# Side-chain substitutions in a minibinder against Enhancer of rudimentary homolog

The binder covered a sheet face, its flanking loops and an adjoining helical surface on Enhancer of rudimentary homolog from the mojavensis species complex. The sheet offered aromatic and aliphatic side chains with charges at its edges, and the helices presented a largely hydrophobic patch.

Target sequence: MPHIIVLLQSTHHWASRTYLEYESIDDCMDALCRIFEGFMRLKNLYVDNKNYLLELFNFLDTLEDISCVVMQGDSNMYTPHNKLWIKEQLFLRLDRLDCDGMGY

Starting binder, 80 residues: QEEAILAKLTPAEREIFRKLGRKLRLLGEAGWRLKRIANSSEFSAEEFEAAVSARAVMTEEEEKVAIKYLLLSFLVLSEQ

In silico complex, binder last:
């Protein structure tokens, strides 16, 4: 069973909805960063390290919808979380990686 | 719209995408079922499995192309 499931709709079109499964919150946050970076590469744009988190959050804000559900402990139950929660987890993940020196 | 997106894929990616048509529709329908359940409250792993049971299984390569298509559709619409 996946630990976290991202619920995503990229555009206003009904058919643009999908979901993504991950085995951990860290894997999920890393994958969201890779998706964002892939989008920037498609646009032929560079993301400055100073503005990385801001631009990542702007990307999330332009999606039609993004949320997730996370498995709660040993309960076998998924609890929903909104975009703000996702942004908080991204901040914490990137802060840890930067403190470990992987951001360079 | 689809033609503009396909023009931005490599020939190999377009071949994979042609095979994805029904899989992407099924994945989207499962995504909507999950969204409806999640809007209500927490739900069980069993409810998750039921919501996605009709989806087609995708390979890793198919998933990469599907994500790229999703990003390209977003990019094309944002340029309009």
């Amino acid at each position: 069973m996946p630990h976290i499931i991202v619920l995503l709709q990229s555009t206003h079109h009904w058919a643009s909805r999908t979901y993504l499964e991950y085995e951990s919150i860290d894997d999920c946050m890393d994958a969201l960063c890779r998706i964002f970076e892939g989008f920037m590469r498609l646009k032929n744009l560079y993301v400055d390290n100073k503005n990385y988190l801001l631009e990542l959050f702007n990307f999330l804000d332009t999606l039609e919808d993004i949320s997730c559900v996370v498995m709660q402990g040993d309960s076998n139950m998924y609890t929903p979380h909104n975009k703000l929660w996702i942004k908080e987890q991204l901040f914490l993940r990137l802060d840890r990686l930067d403190c470990d020196g992987m951001g360079y | 719209q689809e033609e503009a997106i396909l023009a931005k894929l490599t020939p190999a990616e377009r071949e994979i995408f042609r095979k994805l048509g029904r899989k992407l529709r099924l994945l989207g329908e499962a995504g909507w079922r999950l969204k409806r359940i999640a809007n209500s409250s927490e739900f069980s792993a069993e409810e998750f499995e039921a919501a996605v049971s009709a989806r087609a299984v995708m390979t890793e390569e198919e998933e990469k192309v599907a994500i790229k298509y999703l990003l390209l559709s977003f990019l094309v619409l944002s340029e309009q």

All structures, and every gain, loss or lack of change described here, were computed estimates rather than measurements. Each mutant was built on and compared with the parent, the best design up to that point.

## The central loop and helix 4

The first mutant had histidine in place of Ser44, a binder loop residue that only grazed target Asn76, Met77 and Tyr78. Predicted binding was greatly reduced. No reliable complex emerged, so the cause was uncertain, though the ring may have been too bulky for this loop.

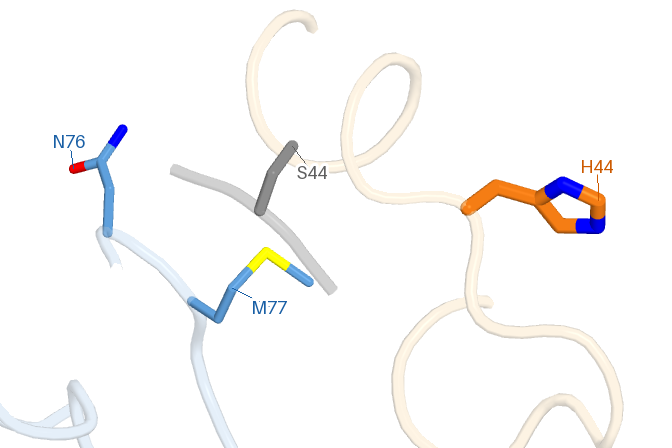
Histidine in place of Ser44, laid onto the parent's pose near target Asn76 and Met77, with the old side chain gray, the new one orange and target residues blue. Here and below, any dashes link polar atoms that lie close in one sampled model; the description keeps to bonds found in a majority of the models.

Leucine was then tried in place of Phe74, which lay in binder helix 4 against target Ser10, Thr11, Phe39, Phe59 and Thr62. The mutant outperformed the parent in silico and replaced it. Leu74 kept Ser10 and Phe39 and reached Leu63, suggesting that a smaller, flexible hydrophobe fitted better between the target's loop and helices.

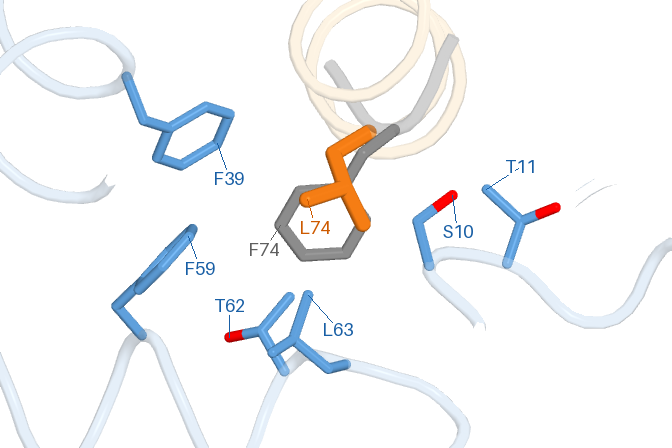
Leucine in place of Phe74, with target Ser10, Thr11, Phe39, Phe59, Thr62 and Leu63.

The next mutant combined leucine in place of Glu42, aspartate in place of Glu49 and alanine in place of Leu75. The old residues had touched target Thr79, Met1, and Leu42 and Lys43, respectively. A large predicted loss followed. The binder's placement became unreliable, and no single substitution could be blamed.

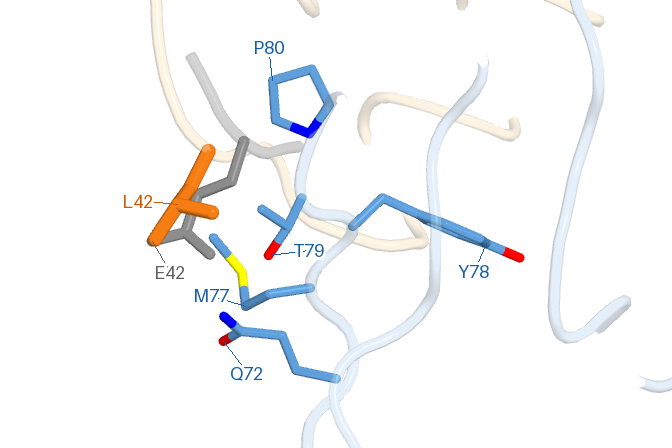
Leucine in place of Glu42, with target Gln72, Met77, Tyr78, Thr79 and Pro80.

Lysine in place of Phe43 removed a binder loop ring that rested on target Val69 and Tyr78, at a position whose backbone hydrogen-bonded to that of Tyr78. This was expected to hurt binding. Lys43 touched Met77 instead, the backbone bond disappeared, and the binder shifted, separating its Trp32 from target Trp14. A charged chain was probably a poor replacement on this hydrophobic spot.

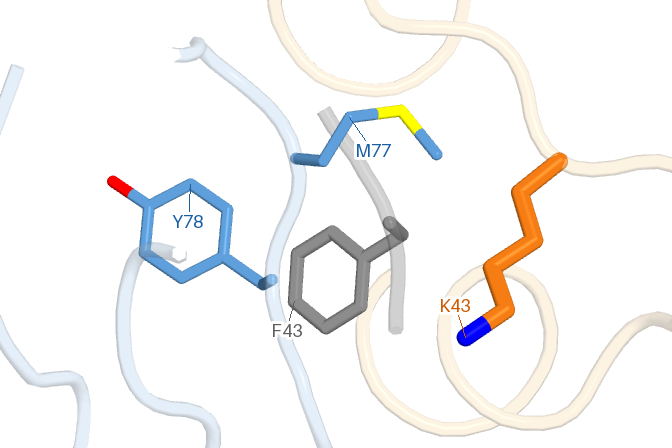
Lysine in place of Phe43, with the parent laid onto the new pose, near target Met77 and Tyr78.

Another mutant carried threonine in place of Gln1, tryptophan in place of Phe43, and tyrosine in place of both Val52 and Leu71. Binder Gln1 had hydrogen-bonded to target His13, Phe43 had lain on Val69 and Tyr78, Val52 on Tyr19, and Leu71 on Ile35, Gly38, Phe39, Leu42 and Phe59. It underperformed badly in silico. With no dependable structure, crowding by the larger rings was only a possibility.

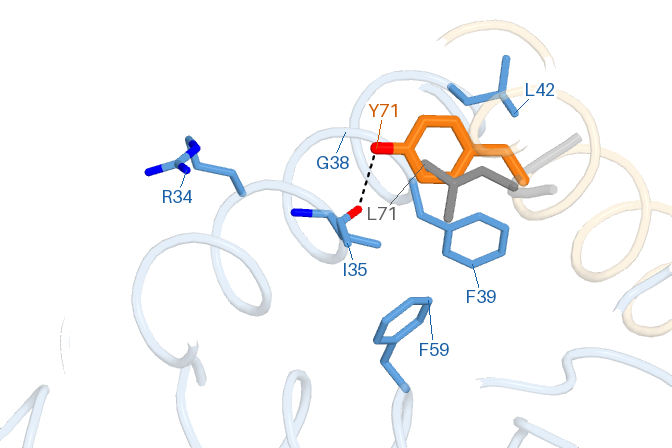
Tyrosine in place of Leu71, with target Arg34, Ile35, Gly38, Phe39, Leu42 and Phe59.

## Helices 2 and 3 on the sheet

Alanine in place of Phe48 was combined with lysine in place of Glu49 and threonine in place of Leu75. The binder's Phe48 had covered target Met1, Pro2, Ile5 and Tyr78, while Glu49 touched Met1 and Leu75 met Leu42 and Lys43. The set was predicted to be very harmful. Lys49 still touched Met1 and Thr75 lay on Phe39 and Lys43, but Ala48 reached only Tyr78. Losing the ring was a plausible cause, although this mutant did not isolate it.

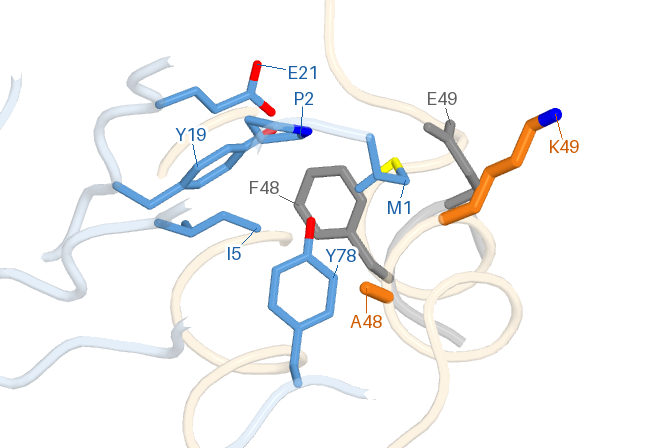
Alanine in place of Phe48 and lysine in place of Glu49, with target Met1, Pro2, Ile5, Tyr19, Glu21 and Tyr78.

Serine in place of Glu46 shortened a helix 3 side chain that hydrogen-bonded to target Asn76. Predicted binding was essentially unchanged, and the parent was retained. Ser46 made no lasting contact, so the bond apparently contributed little, as is common where water competes for polar groups.

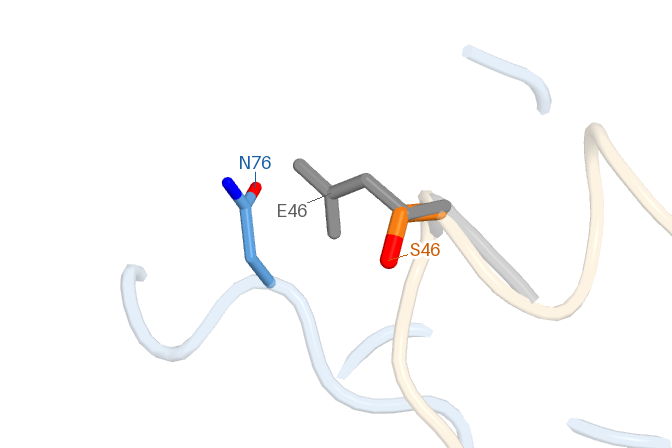
Serine in place of Glu46, beside target Asn76.

Isoleucine in place of Phe48 was tested alone, altering the binder's contact with target Met1, Pro2, Ile5 and Tyr78. The result was a large predicted loss. Ile48 held only Tyr78, and the binder moved, losing the contacts of its Trp32 with target Trp14 and its Leu34 with target Tyr19. Hydrophobicity alone seemed insufficient, and the site probably needed the reach and flat face of a ring.

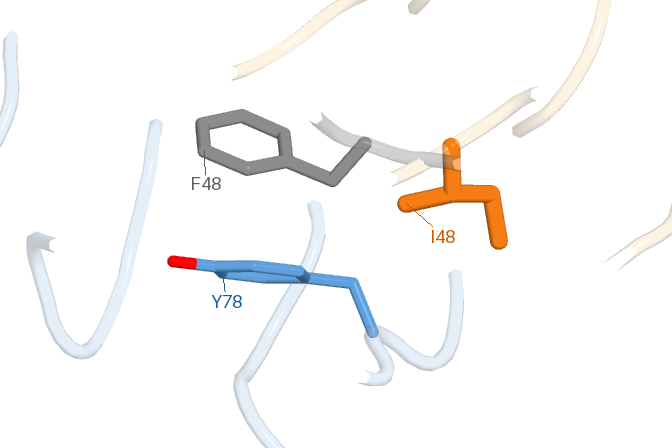
Isoleucine in place of Phe48, with the parent laid onto the new pose, beside target Tyr78.

The following mutant had isoleucine in place of Gln1, histidine in place of Gly28, and arginine in place of both Leu34 and Glu46. Binder Gln1 and Glu46 had hydrogen-bonded to target His13 and Asn76, respectively, Gly28 had skimmed Arg17, and Leu34 had rested on Leu7 and Tyr19. Predicted binding fell steeply. In a shifted complex, Ile1 touched His13, and His28 met Leu7, Leu8 and Arg17 and bonded to the Thr18 backbone, while neither new arginine held a contact. Putting a charge on the hydrophobic sheet or wedging in the histidine could each have displaced helix 2.

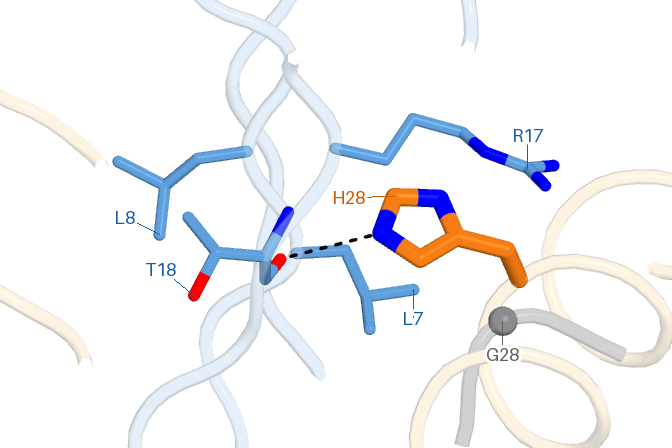
Histidine in place of Gly28, with the parent laid onto the new pose, near target Leu7, Leu8, Arg17 and Thr18.

Next came alanine in place of Gly28, tyrosine in place of Phe48, threonine in place of Val52 and lysine in place of Leu77. These binder positions had respectively brushed target Arg17, covered Met1, Pro2, Ile5 and Tyr78, touched Tyr19, and touched Thr11. Predicted binding was improved, and all the substitutions were carried forward. Tyr48 preserved the ring's packing and added a hydrogen bond to target Glu21, an attractive but unproven explanation. Thr52 stayed on Tyr19, Ala28 met Ala15, Lys77 had no steady partner, and binder Glu29 gained target Trp14.

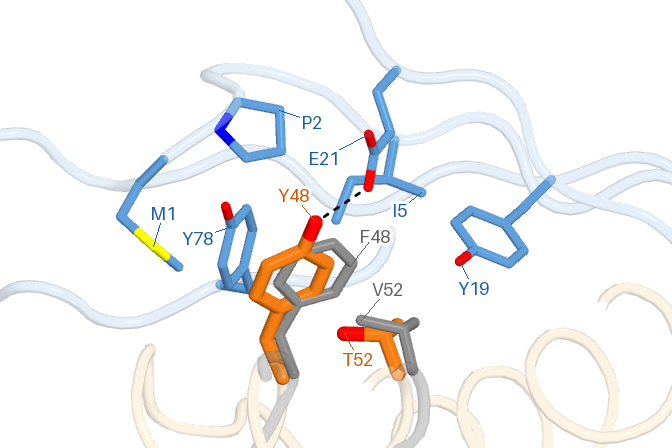
Tyrosine in place of Phe48 and threonine in place of Val52, with target Met1, Pro2, Ile5, Tyr19, Glu21 and Tyr78.

## The helical patch and neighboring loops

Tyrosine in place of Ala38 and of Leu71 was joined by phenylalanine in place of Ser44. Binder Ala38 had lightly touched target Leu7, Val69 and Pro80, and Ser44 had grazed Asn76, Met77 and Tyr78, whereas Leu71 sat against Gly38, Phe39, Leu42 and Phe59. The mutant fell far below the parent in silico. It gave no credible complex, echoing the earlier mutants with rings at positions 44 and 71. Light contact did not necessarily mean spare room.

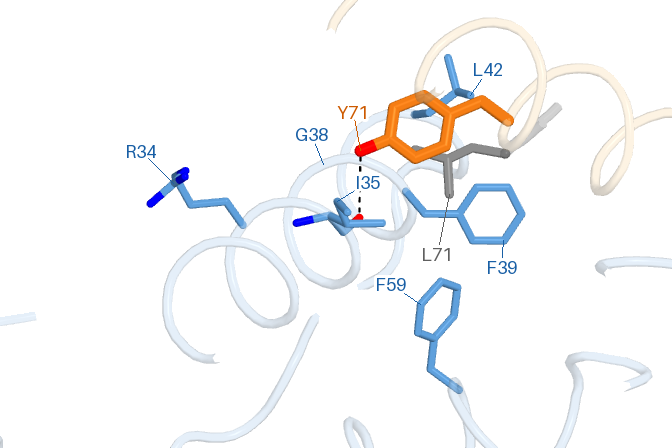
Tyrosine in place of Leu71, with target Arg34, Ile35, Gly38, Phe39, Leu42 and Phe59.

Glycine in place of Ala28 removed the binder methyl group that touched target Ala15. The reversion was predicted to be harmless, and the parent kept its alanine. Gly28 merely skimmed Arg17, and binder Glu29 lost target Trp14. Ala28 was therefore unlikely to explain the earlier gain.

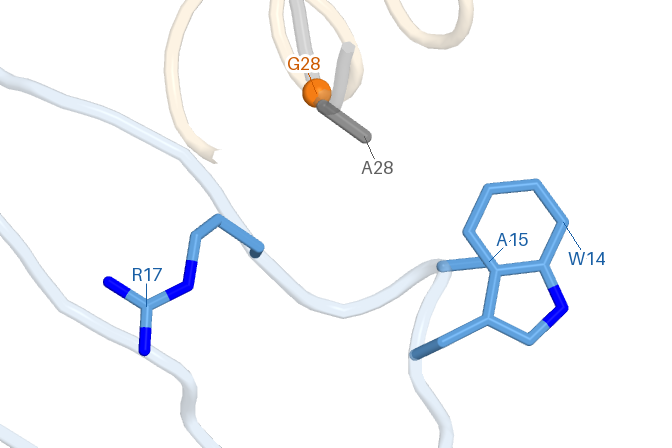
Glycine in place of Ala28, with target Trp14, Ala15 and Arg17.

A further mutant had glutamine in place of Ala28, threonine in place of Arg55 and valine in place of Leu71. Binder Ala28 had touched target Ala15, Arg55 had loosely approached Tyr19 and Glu21, and Leu71 had contacted Gly38, Phe39, Leu42 and Phe59. The combination was expected to hurt binding. Gln28 lay on Trp14 and Ala15 and bonded to the latter's backbone, and Thr55 bonded to Tyr19, but Val71 kept only Phe39. Poorer filling of the helical patch may have outweighed the new bonds, as may repulsion between binder Lys35 and target Arg17, now close together.

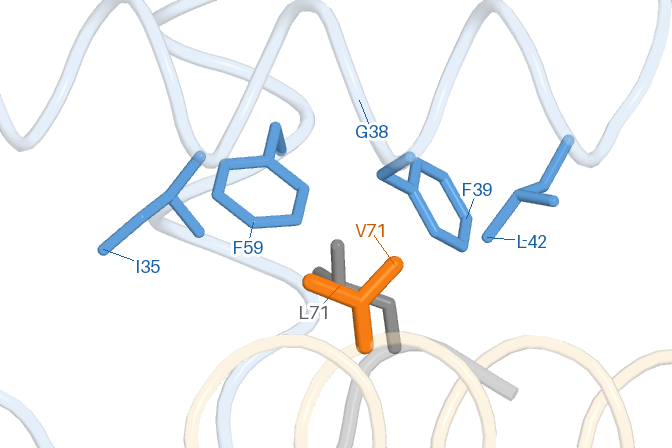
Valine in place of Leu71, with target Ile35, Gly38, Phe39, Leu42 and Phe59.

Glycine in place of both Ala30 and Ser41 was tested with methionine in place of Ser73. Binder Ala30 had rested on target Tyr19, while Ser41 grazed Pro80 and Ser73 grazed Ser10 and Thr11. A predicted gain made this the new parent. The glycines made only faint contact, but Met73 reached target His13 and Ser16. Binder Leu70 also gained a backbone hydrogen bond to target Ser10 and packing on Thr18. Better seating of helix 4 was a likely reason, though methionine was never tested alone.

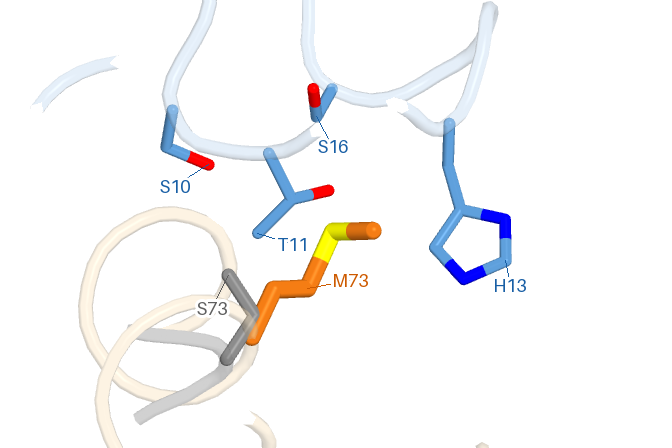
Methionine in place of Ser73, with target Ser10, Thr11, His13 and Ser16.

Arginine in place of both Gln1 and Leu74 was combined with serine in place of Lys35 and leucine in place of Glu42. Binder Gln1 had brushed target His13, and Leu74 had packed against Ser10, Thr11, Phe39 and Thr62. Binder Lys35 had lain on target Leu7 and Arg17 and formed a salt bridge with Asp65, while Glu42 hydrogen-bonded to Thr79. Predicted binding was sharply reduced. No trustworthy arrangement was found, leaving a buried charge at position 74 and the lost polar bonds as candidate causes.

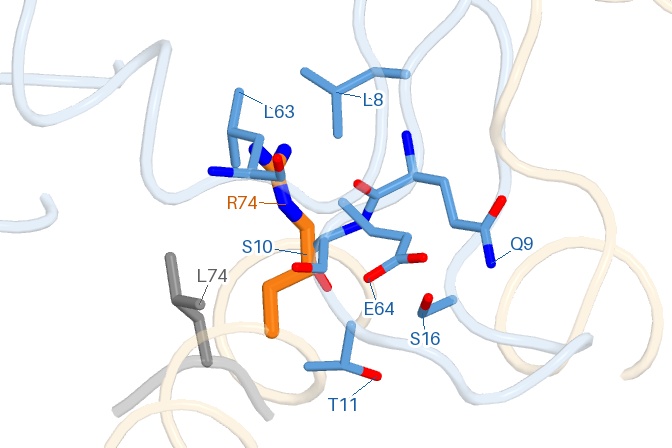
Arginine in place of Leu74, laid onto the parent's pose, with target Leu8, Gln9, Ser10, Thr11, Ser16, Leu63 and Glu64.

Isoleucine in place of Leu27 was accompanied by valine in place of both Ala28 and Ala45, and glycine in place of Leu75. Binder Leu27 had touched target Tyr19, Ala28 had touched Trp14, Ala45 had shared a backbone hydrogen bond with Asn76, and Leu75 had met Leu42 and Lys43. Predicted binding was about the same, so the parent stood. Ile27 added target Thr18, Val28 added Ala15, and Val45 added Met1 and Met71. Gly75 only grazed Phe39, and binder Arg55 lost a salt bridge to target Glu21. Gains and losses may have cancelled, or these positions may have mattered little.

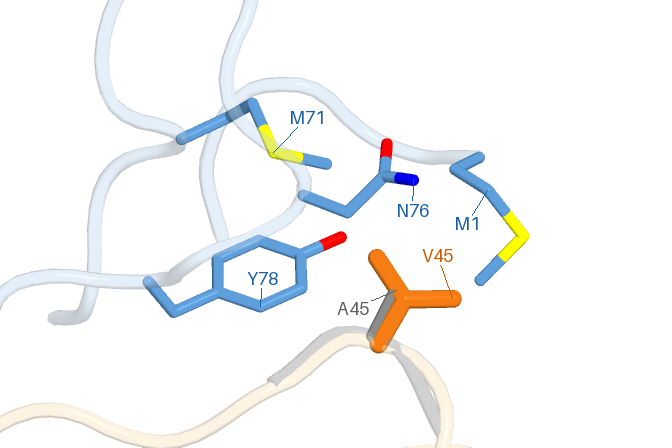
Valine in place of Ala45, with target Met1, Met71, Asn76 and Tyr78.

## The complete interface

The best design carried Ala28, Gly30, Gly41, Tyr48, Thr52, Met73, Leu74 and Lys77. It far outperformed the starting binder in silico, and its interface was modelled with confidence.

Final binder: QEEAILAKLTPAEREIFRKLGRKLRLLAEGGWRLKRIANSGEFSAEEYEAATSARAVMTEEEEKVAIKYLLLMLLVKSEQ

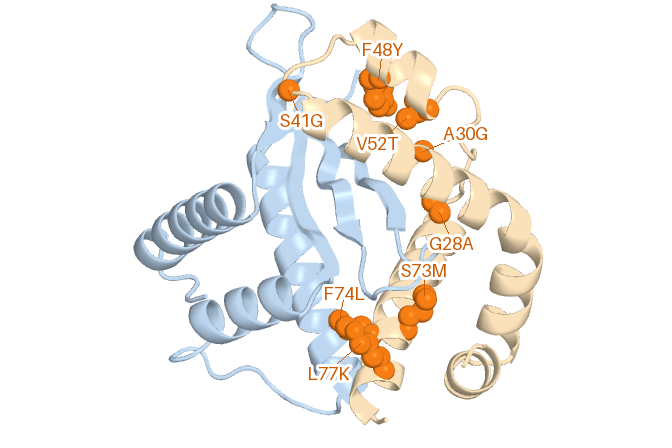
The final complex, with the target pale blue, the binder pale orange and side chains that differ from the start as orange spheres.

On the sheet, the predictions favored aromatic rings at binder position 43, against target Val69 and Tyr78, and at position 48, against Met1, Pro2, Ile5 and Tyr78. Tyrosine at 48 could also reach target Glu21. The best design retained binder Trp32 on target Trp14, Leu34 on Leu7 and Tyr19, and Lys35 paired with Asp65, although none was varied alone.

On the helical patch around target Phe39, the predictions favored leucine over phenylalanine at binder position 74. With less certainty, they favored leucine at 71 and methionine at 73, the latter reaching target His13 and Ser16. Binder position 46 tolerated serine, and position 28 accepted glycine or alanine.

The predictions argued most directly against histidine at binder position 44, lysine at 43 and isoleucine at 48. Evidence from combined substitutions also cautioned against arginine at 34 or 74, leucine at 42, tyrosine or valine at 71, and adding several large rings at once.